# Variants of an antibody Fv against an Aquificaceae DUF3870 domain-containing protein

The target is a DUF3870 domain-containing protein from Aquificaceae: MGAIGPYHYKVWVIGDILDRYESCKNGARKPKAKLFVKPSEEKKLNRNAYFENVVIYAVDIENIIESLESPLREIIAGRYFEGDVRTFMEDFGIRSRREARRLIVRAVNKFFHEVERYRRSTKNTA

The starting Fv, numbered sequentially along each chain, is: VH: QITLKESGPTLVKPTQTLTLTCTFSGFSPSTIVEGDSWIRQPPGKALEWLASISLFDNEYNNPSLKSRLTVTKDTSKNQVVLTMTNMDPVDTATYYCARLTFDEETESIGGIWGQGTLVTVSS VL: DIQMTQSPSSLSTSVGDRVTITCRASQDISIFLAWYQQKPGKAPKLLIYAADNLQSGVASRFSGSGSGTDFTFTISSLQPEDVATYFCQQLRTRLLTFGQGTKLEIK

Predicted complex (target, then binder):
């Protein structure tokens, strides 16, 4: 097991979230399966267990994806952040590799931020 | 600080199923846990990743061993369990568990490894 | 599946010498590569992450470089305690893969 930087951590977390969301959406798991564990009213969120005490459903992830502006939505939904940047460039007619990478980084950061925002709002309603 | 310890049989016969348990203890306030992995190393040979289970309960398996591997997690016992079917003498190796972590103070993501347990597959 | 090819497989050199070990990935892994040191009977110890970042508490004589498919690990001046096997690992994908290792010995 190795070390990765903060951006790569976000990529891993997002990929993990999307893997579970896609499994739920495709009916491979229960249609309304929880993605995360519900927070304990008796405990504050432990930073060593970043998502363990948060309840997010597959429909919530779908809503977050749909709320993103283009092309960020398509980058996340199509998982272009995990592939060769040239595939994204070809599919979207982007000529600058630097611009393509900037858009992918922005999509990753925005989606991660929206999941965090949802997580905080769910904790506050519990 | 977080520590990991592998436990299970040290001798397995060919065709039998291996079950190994990784037990976690301790705490590190600056460290975020992302997931847990099983890695093996045949004597004198390279490390080979076997499988992982994420914080979100997704299982990722080495494609060459995929049909033989299952990883499960029991958070109430602080344990992760590897099951590997149809063992063969070529599977003789030291088996390690490892935990992927993110340290907020250093902004680095790293792994914490157990000491390893040697599993010999022999008649 | 991403294969990591490490060279040399073994190396014998003198205390104070510069040591160079390389890893080649079968496809572009950007900077998502780590270097480990493993001594007999011990678990691997992380030395370098993200190709060129020195892990906390690791001696400054260790360094890494590279991106894409070709990566280099360097010990600037070999010390007796550096006798070990060294491995690279790709972390671009969740299907983690390791190099075969380089066994380092002192003449």
């Amino acid at each position: 097991m190795g070390a990765i930087g903060p951006y790569h951590y976000k990529v891993w977390v997002i990929g993990d979230i999307l893997d579970r969301y896609e499994s739920c959406k495709n009916g491979a798991r229960k249609p309304k399966a929880k993605l995360f564990v519900k927070p304990s009213e008796e405990k504050k969120l432990n930073r060593n267990a970043y998502f363990e005490n948060v309840v997010i459903y597959a429909v919530d992830i779908e809503n977050i994806i749909e709320s993103l502006e283009s092309p960020l939505r398509e980058i996340i939904a199509g998982r272009y952040f995990e592939g060769d940047v040239r595939t994204f460039m070809e599919d979207f007619g982007i000529r600058s590799r630097r611009e393509a990478r900037r858009l992918i980084v922005r999509a990753v950061n925005k989606f991660f931020h929206e999941v965090e925002r949802y997580r905080r709002s769910t904790k506050n309603t519990a | 600080q977080i520590t990991l310890k592998e436990s299970g049989p040290t001798l397995v016969k060919p065709t039998q199923t291996l079950t190994l348990t990784c037990t976690f203890s301790g705490f590190s306030p600056s460290t975020i846990v992302e997931g847990d992995s099983w890695i093996r190393q045949p004597p004198g040979k390279a490390l080979e990743w076997l499988a992982s289970i994420s914080l979100f309960d997704n299982e990722y398996n080495n494609p060459s061993l995929k049909s033989r591997l299952t990883v499960t997690k029991d958070t109430s016992k602080n344990q992760v369990v590897l099951t590997m079917t149809n063992m063969d003498p070529v599977d003789t190796a030291t088996y390690y568990c490892a935990r992927l972590t993110f340290d907020e103070e250093t902004e680095s993501i790293g792994g914490i490894w157990g000491q390893g347990t040697l599993v010999t597959v022999s008649s | 599946d991403i294969q990591m090819t490490q060279s040399p497989s073994s190396l014998s050199t003198s205390v104070g010498d510069r040591v160079t070990i390389t890893c080649r990935a079968s496809q572009d892994i950007s900077i998502f590569l780590a270097w480990y040191q493993q001594k007999p009977g011990k678990a691997p110890k992380l030395l370098i992450y993200a190709a060129d970042n020195l892990q906390s508490g690791v001696a400054s004589r260790f360094s890494g470089s590279g991106s894409g498919t070709d990566f280099t690990f360097t010990i600037s001046s070999l010390q007796p305690e550096d006798v070990a096997t060294y491995f690279c690992q790709q972390l671009r994908t969740r299907l983690l893969t390791f190099g075969q290792g380089t066994k380092l010995e002192i003449k």

Nothing here has been assayed; all structures and effects on binding are a model's predictions.

1. For the heavy-chain T31R variant, binding is expected to be stronger than the starting design's. Thr31 only grazes target Asn48, and arginine has no lasting contact, so this residue's own contacts do not explain the gain. The pose shifts, bringing heavy-chain Phe56 against target Leu35 and heavy-chain Ile109 against target Trp12, while heavy-chain Ile32 leaves target Tyr50. This variant becomes the template, the best design so far and the basis for further replacements.

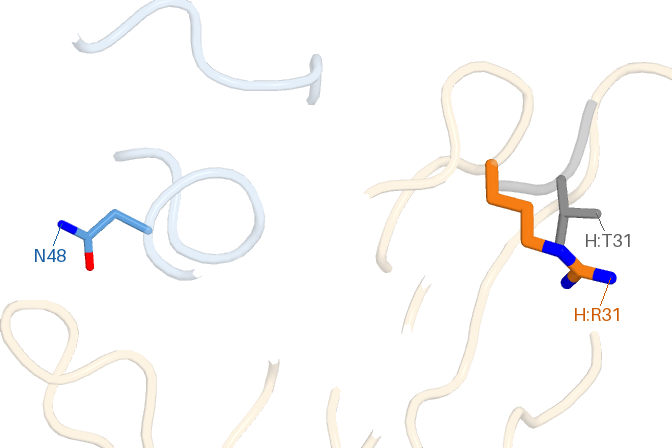
Heavy-chain T31R near target Asn48, with the old side chain in gray, the new one in orange and the target in blue. Only one of the repeated predictions is pictured each time, with dashes for its possible hydrogen bonds; only those that persist from model to model count as bonds in the text.

2. For heavy-chain E34L+F102I+I109F with light-chain T93S, predicted binding holds steady. Leu34 keeps the glutamate's packing against target Tyr9 and Trp12 but cannot hydrogen-bond to Tyr9. Ile102 exchanges target Pro6 for Ile4, Phe109 exchanges target His8 for Ile4, and Ser93 gives up a marginal touch on Trp12. Nonpolar contacts seem to be redistributed without net benefit, and the template stays.

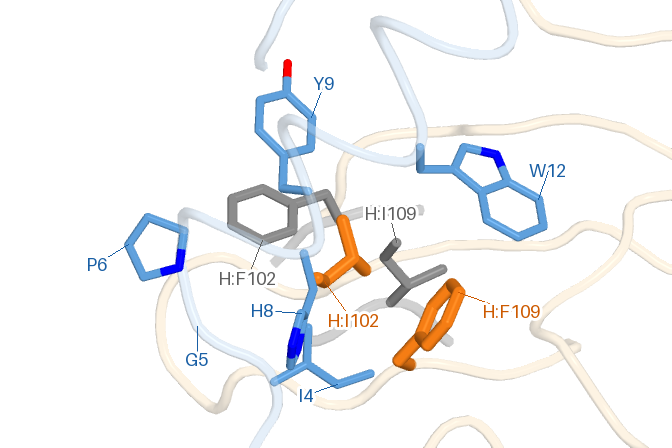
Heavy-chain F102I+I109F beside target Ile4, Pro6, His8, Tyr9 and Trp12.

3. The model indicates that heavy-chain F27Y+E34A+F102I with light-chain F32L greatly weakens the interface. In the template, heavy-chain Phe27 rests on target Pro39, Glu34 on Tyr9 and Trp12, and Phe102 on Pro6 and Tyr9, while light-chain Phe32 meets target His8. The variant cannot be placed reliably, so its contacts are unknown. Shrinking several side chains around one target helix may remove too much packing, but no single replacement can be blamed. None is kept.

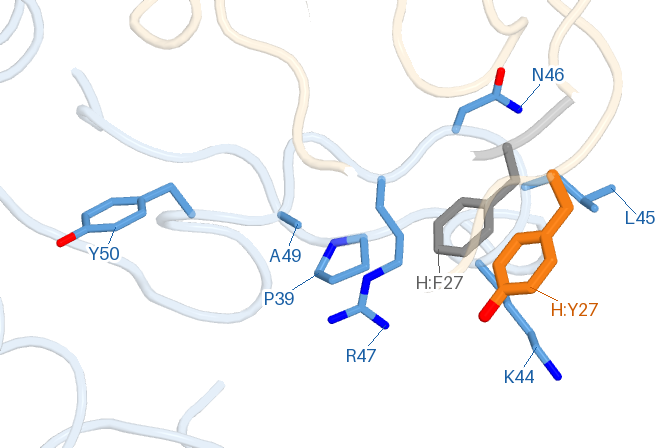
Heavy-chain F27Y with target Pro39, Asn46, Tyr50 and their neighbours.

4. The predicted consequence of heavy-chain F56E with light-chain S30D is strengthened binding. Phe56 lies against target Asp16, Ile17, Ala33 and Leu35. In a shifted pose, Glu56 still meets Asp16 and Ile17, forms salt bridges with target Arg20 and Arg119, and hydrogen-bonds to target Tyr57. A carboxylate plausibly suits these basic neighbours better than a phenyl ring does. Light-chain position 30 has no persistent contact in either form, though its contribution cannot be excluded. Both replacements enter the template.

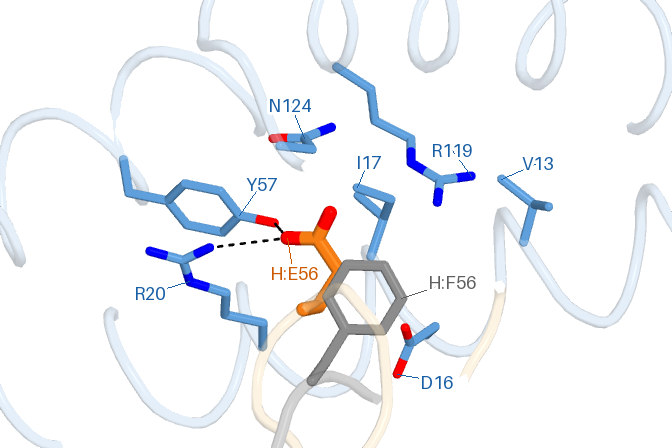
Heavy-chain F56E among target Asp16, Ile17, Arg20, Tyr57 and Arg119.

5. Examined in silico, heavy-chain F102L appears to make a poorer binder. Both side chains lean on target Tyr9, although the pose moves. Since the partner is the same, the difference may lie in the quality of packing, with a flat ring offering tyrosine a broader surface than leucine can. Phe102 is retained.

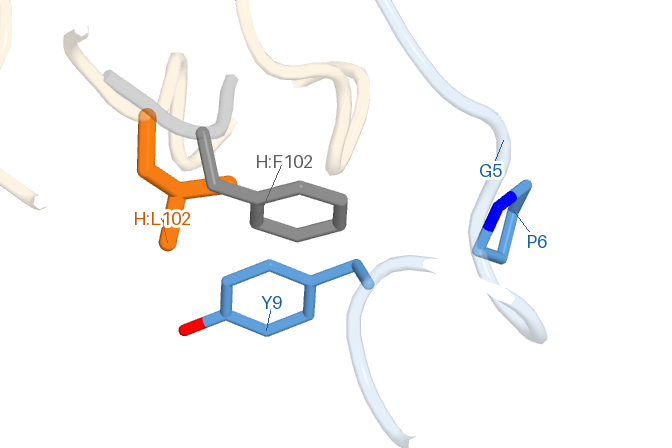
Heavy-chain F102L beside target Gly5, Pro6 and Tyr9.

6. For the heavy-chain E56F+I109W variant, binding is expected to be far weaker than the template's. Phe56 sits against target Asp16, Ile17 and Phe36 but forfeits the glutamate's salt bridges and its bond to target Tyr57. Trp109 adds target His8 to the isoleucine's partners, Tyr9 and Trp12. As the pose shifts, heavy-chain Glu34 loses its hydrogen bond to Tyr9. Lost charge pairing and added bulk may both contribute, and the template is unchanged.

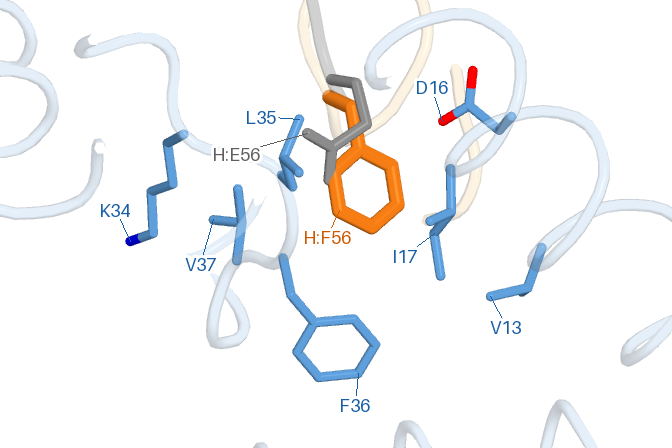
Heavy-chain E56F near target Asp16, Ile17 and Phe36, with the old binder laid onto the new pose.

7. For heavy-chain E56T with light-chain T93S, computed binding is lower. Thr56 hydrogen-bonds to target Asp16 and contacts Ile17, Arg20 and Phe36, but a neutral hydroxyl cannot reproduce the salt bridges. Light-chain position 93 merely brushes target Trp12 before and after. The missing charge is therefore the likelier cause, although it is not isolated. Neither replacement is carried forward.

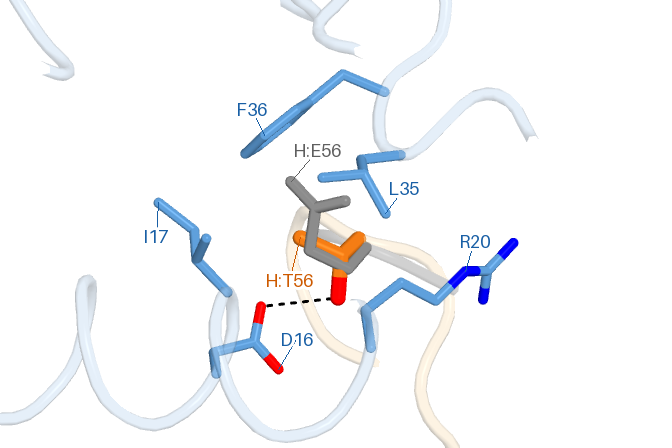
Heavy-chain E56T near target Asp16, Ile17, Arg20 and Phe36, with the old binder superposed on the new pose.

8. According to the model, heavy-chain F102W leaves the interface about as strong as before. Phenylalanine contacts target Tyr9, whereas the larger indole also covers Gly5 and Pro6, and the altered pose pairs heavy-chain Glu104 with target Arg120. These additions bring no clear advantage. Read with step 5, this suggests that an aromatic ring is useful here and that phenylalanine is large enough. The template keeps Phe102.

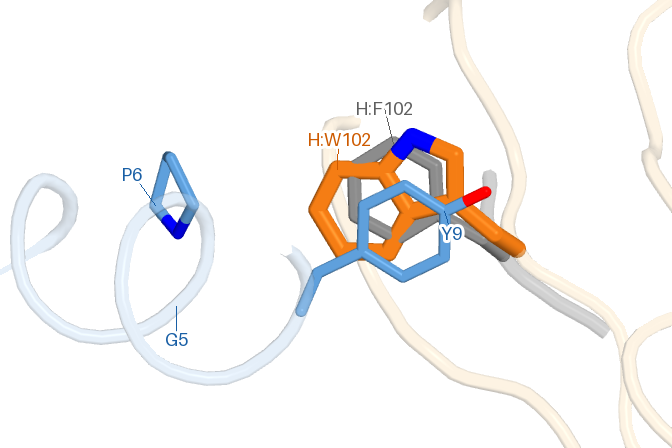
Heavy-chain F102W beside target Gly5, Pro6 and Tyr9.

9. The modelled consequence of heavy-chain E56F with light-chain R94K is weakened binding. Phe56 trades the glutamate's salt bridges for packing against target Phe36 and Phe51, and the first heavy-chain loop gains contacts with target Asn46, Ala49 and Tyr50. Lys94 preserves the arginine's packing on target Trp12 and its hydrogen bond to that residue's backbone, but no longer reaches Asp16. The new packing apparently fails to repay these losses, and the template stands.

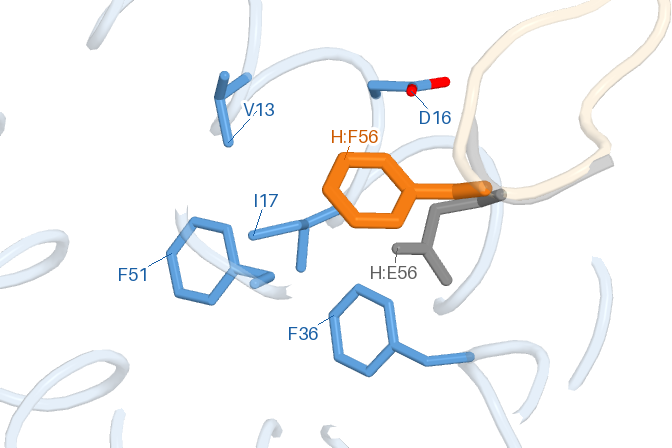
Heavy-chain E56F among target Asp16, Ile17, Phe36 and Phe51, with the old binder laid onto the new pose.

10. Examined in silico, heavy-chain N58F with light-chain R92L appears to make a much poorer binder. Asn58 hydrogen-bonds to both the backbone and side chain of target Asp16 and lies against Asp19 and Arg20, whereas Arg92 only skims target His8 and Trp12. No dependable structure emerges for the variant complex. A phenyl ring cannot supply the amide's hydrogen bonds, making N58F the more probable cause, though R92L may share responsibility. Both are discarded.

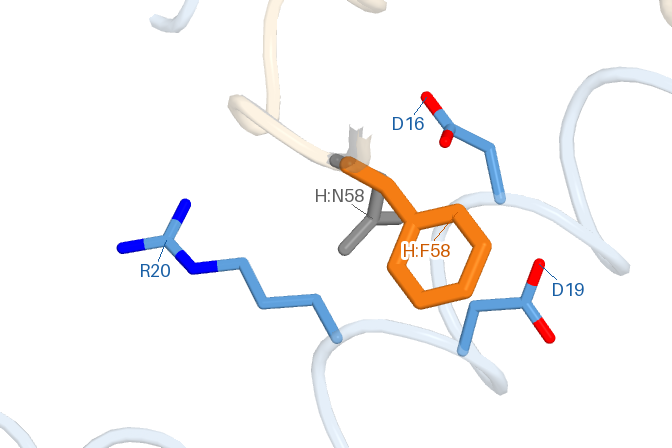
Heavy-chain N58F beside target Asp16, Asp19 and Arg20, with the variant laid onto the template's pose.

11. For the variant combining heavy-chain E34L+E56F+S108T with light-chain R94F, binding is expected to be weaker than the template's. Leu34 contacts target Tyr9 and Trp12 but lacks the glutamate's hydrogen bond to Tyr9 and salt bridge to Arg119. Phe56 again substitutes packing for charge pairing, and Phe94 stays on target Trp12 and Asp16 without bonding to the Trp12 backbone. Position 108 has no stable partner in either form. The combined loss of polar interactions is a reasonable explanation, and the template is retained.

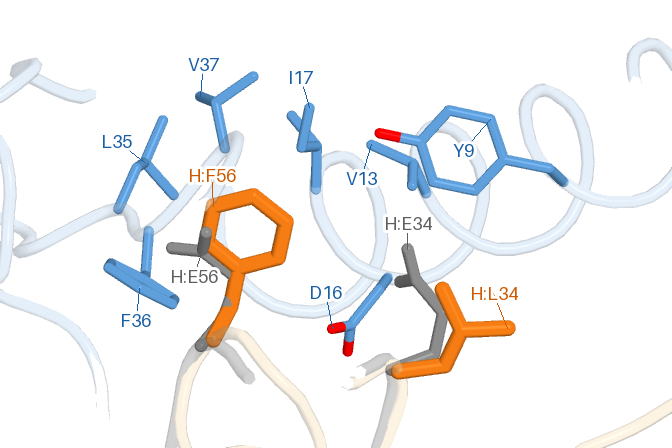
Heavy-chain E34L+E56F near target Tyr9, Val13, Asp16, Ile17 and Phe36, with the old binder superposed on the new pose.

12. For heavy-chain L55Y+E56N, predicted binding is much lower. Leu55 rests on target Thr125, whereas Tyr55, in a shifted pose, makes only glancing contact with target Asp16. Asn56 hydrogen-bonds to Asp16 but loses the glutamate's salt bridges and its packing on Ile17 and Arg20. A shorter, neutral side chain beside a bulky, poorly engaged one probably fits this surface badly. Neither is adopted.

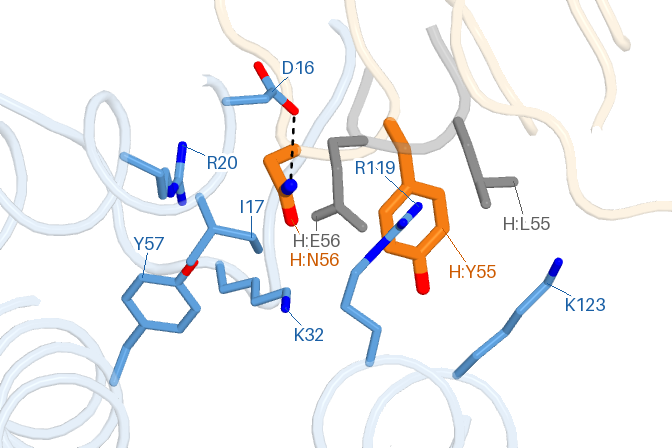
Heavy-chain L55Y+E56N with target Asp16, Ile17, Arg20, Tyr57 and Arg119.

13. The model indicates that heavy-chain E34L with light-chain I31D+L91Y+R94K strengthens the interface. Light-chain Asp31 hydrogen-bonds to target His8, where isoleucine has no regular contact. Tyr91 also bonds to His8 and packs against it and Trp12, replacing the leucine's backbone bond to Trp12. Leu34 exchanges the glutamate's polar interactions for added packing on Trp12, while Lys94 holds Trp12 and releases Asp16. The pose shifts, placing light-chain Asp28 near the like-charged target Asp84. Better engagement of His8 is a plausible explanation, particularly as E34L and R94K also occur in variants that do not improve, but no replacement is isolated. All four enter the template.

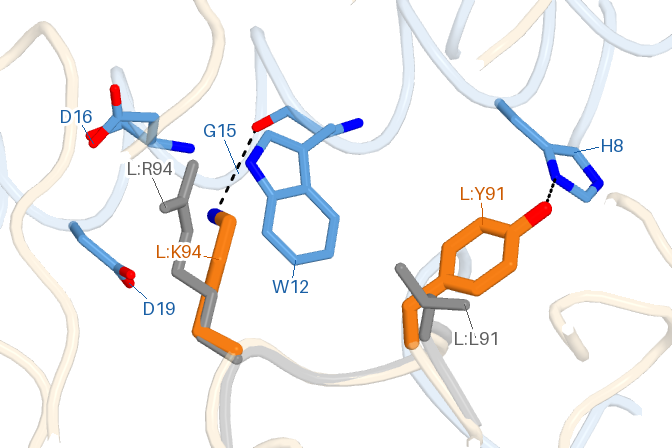
Light-chain L91Y+R94K beside target His8, Trp12 and Asp16, with the old binder laid onto the new pose.

14. The computed consequence of heavy-chain L100D is preserved binding. Leu100 touches target Trp12, whereas aspartate finds no consistent partner. Heavy-chain Leu34 also loses contact with Trp12, while light-chain Tyr91 gains a backbone hydrogen bond to it. The leucine's packing thus seems either dispensable or compensated. With no clear gain, the template keeps Leu100.

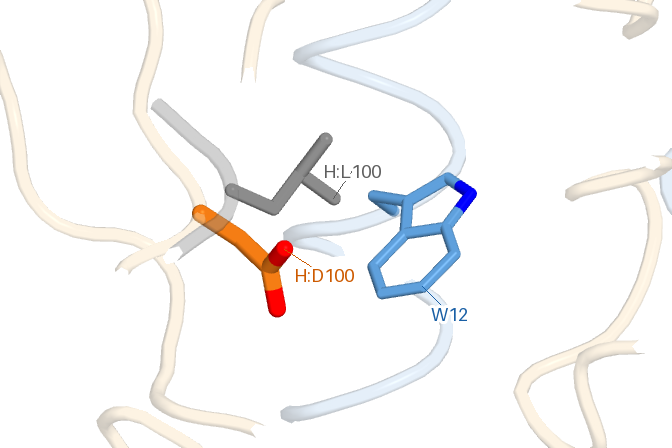
Heavy-chain L100D beside target Trp12.

The best design overall comes from step 13 and carries heavy-chain T31R+E34L+F56E and light-chain S30D+I31D+L91Y+R94K. It is predicted to bind far better than the starting design, and its interface is modelled with confidence.

Its sequence is: VH: QITLKESGPTLVKPTQTLTLTCTFSGFSPSRIVLGDSWIRQPPGKALEWLASISLEDNEYNNPSLKSRLTVTKDTSKNQVVLTMTNMDPVDTATYYCARLTFDEETESIGGIWGQGTLVTVSS VL: DIQMTQSPSSLSTSVGDRVTITCRASQDIDDFLAWYQQKPGKAPKLLIYAADNLQSGVASRFSGSGSGTDFTFTISSLQPEDVATYFCQQYRTKLLTFGQGTKLEIK

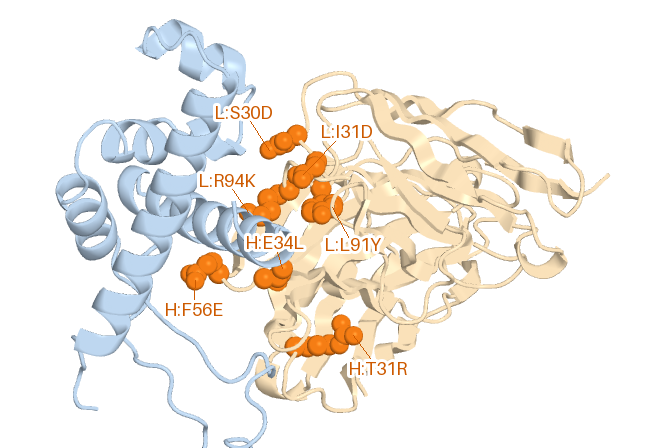
The final complex, with the target in pale blue, the binder in pale orange and side chains that differ from the start as orange spheres.

Taken together, the predictions favor a binder that matches two kinds of surface on the target's helical stretch from Ile4 to Arg20. Around target His8, Tyr9 and Trp12, they favor aromatic and aliphatic packing supplemented by hydrogen bonds. Heavy-chain position 102 does better with phenylalanine or tryptophan than with leucine, and heavy-chain Leu34 and Ile109 pack alongside it. Light-chain Asp31, Phe32 and Tyr91 surround His8, while lysine or arginine at light-chain position 94 can donate a hydrogen bond to the Trp12 backbone. Heavy-chain position 100 appears more permissive, and arginine is preferred to threonine at heavy-chain position 31 for reasons that remain unclear.

Around target Asp16, Asp19 and Arg20, the predictions favor polar side chains, supplied by heavy-chain Ser54, Glu56, Asn58 and Tyr60. Every variant that gives up Glu56 fares worse, although each also carries another replacement. In the final model this glutamate keeps its packing and makes backbone hydrogen bonds, including one to target Arg29, but its earlier salt bridges are absent, so its value cannot be tied to a particular ion pair. The predictions argue against putting phenylalanine into this polar patch, removing the charge at heavy-chain position 56, and shrinking several side chains around His8 and Tyr9 at once.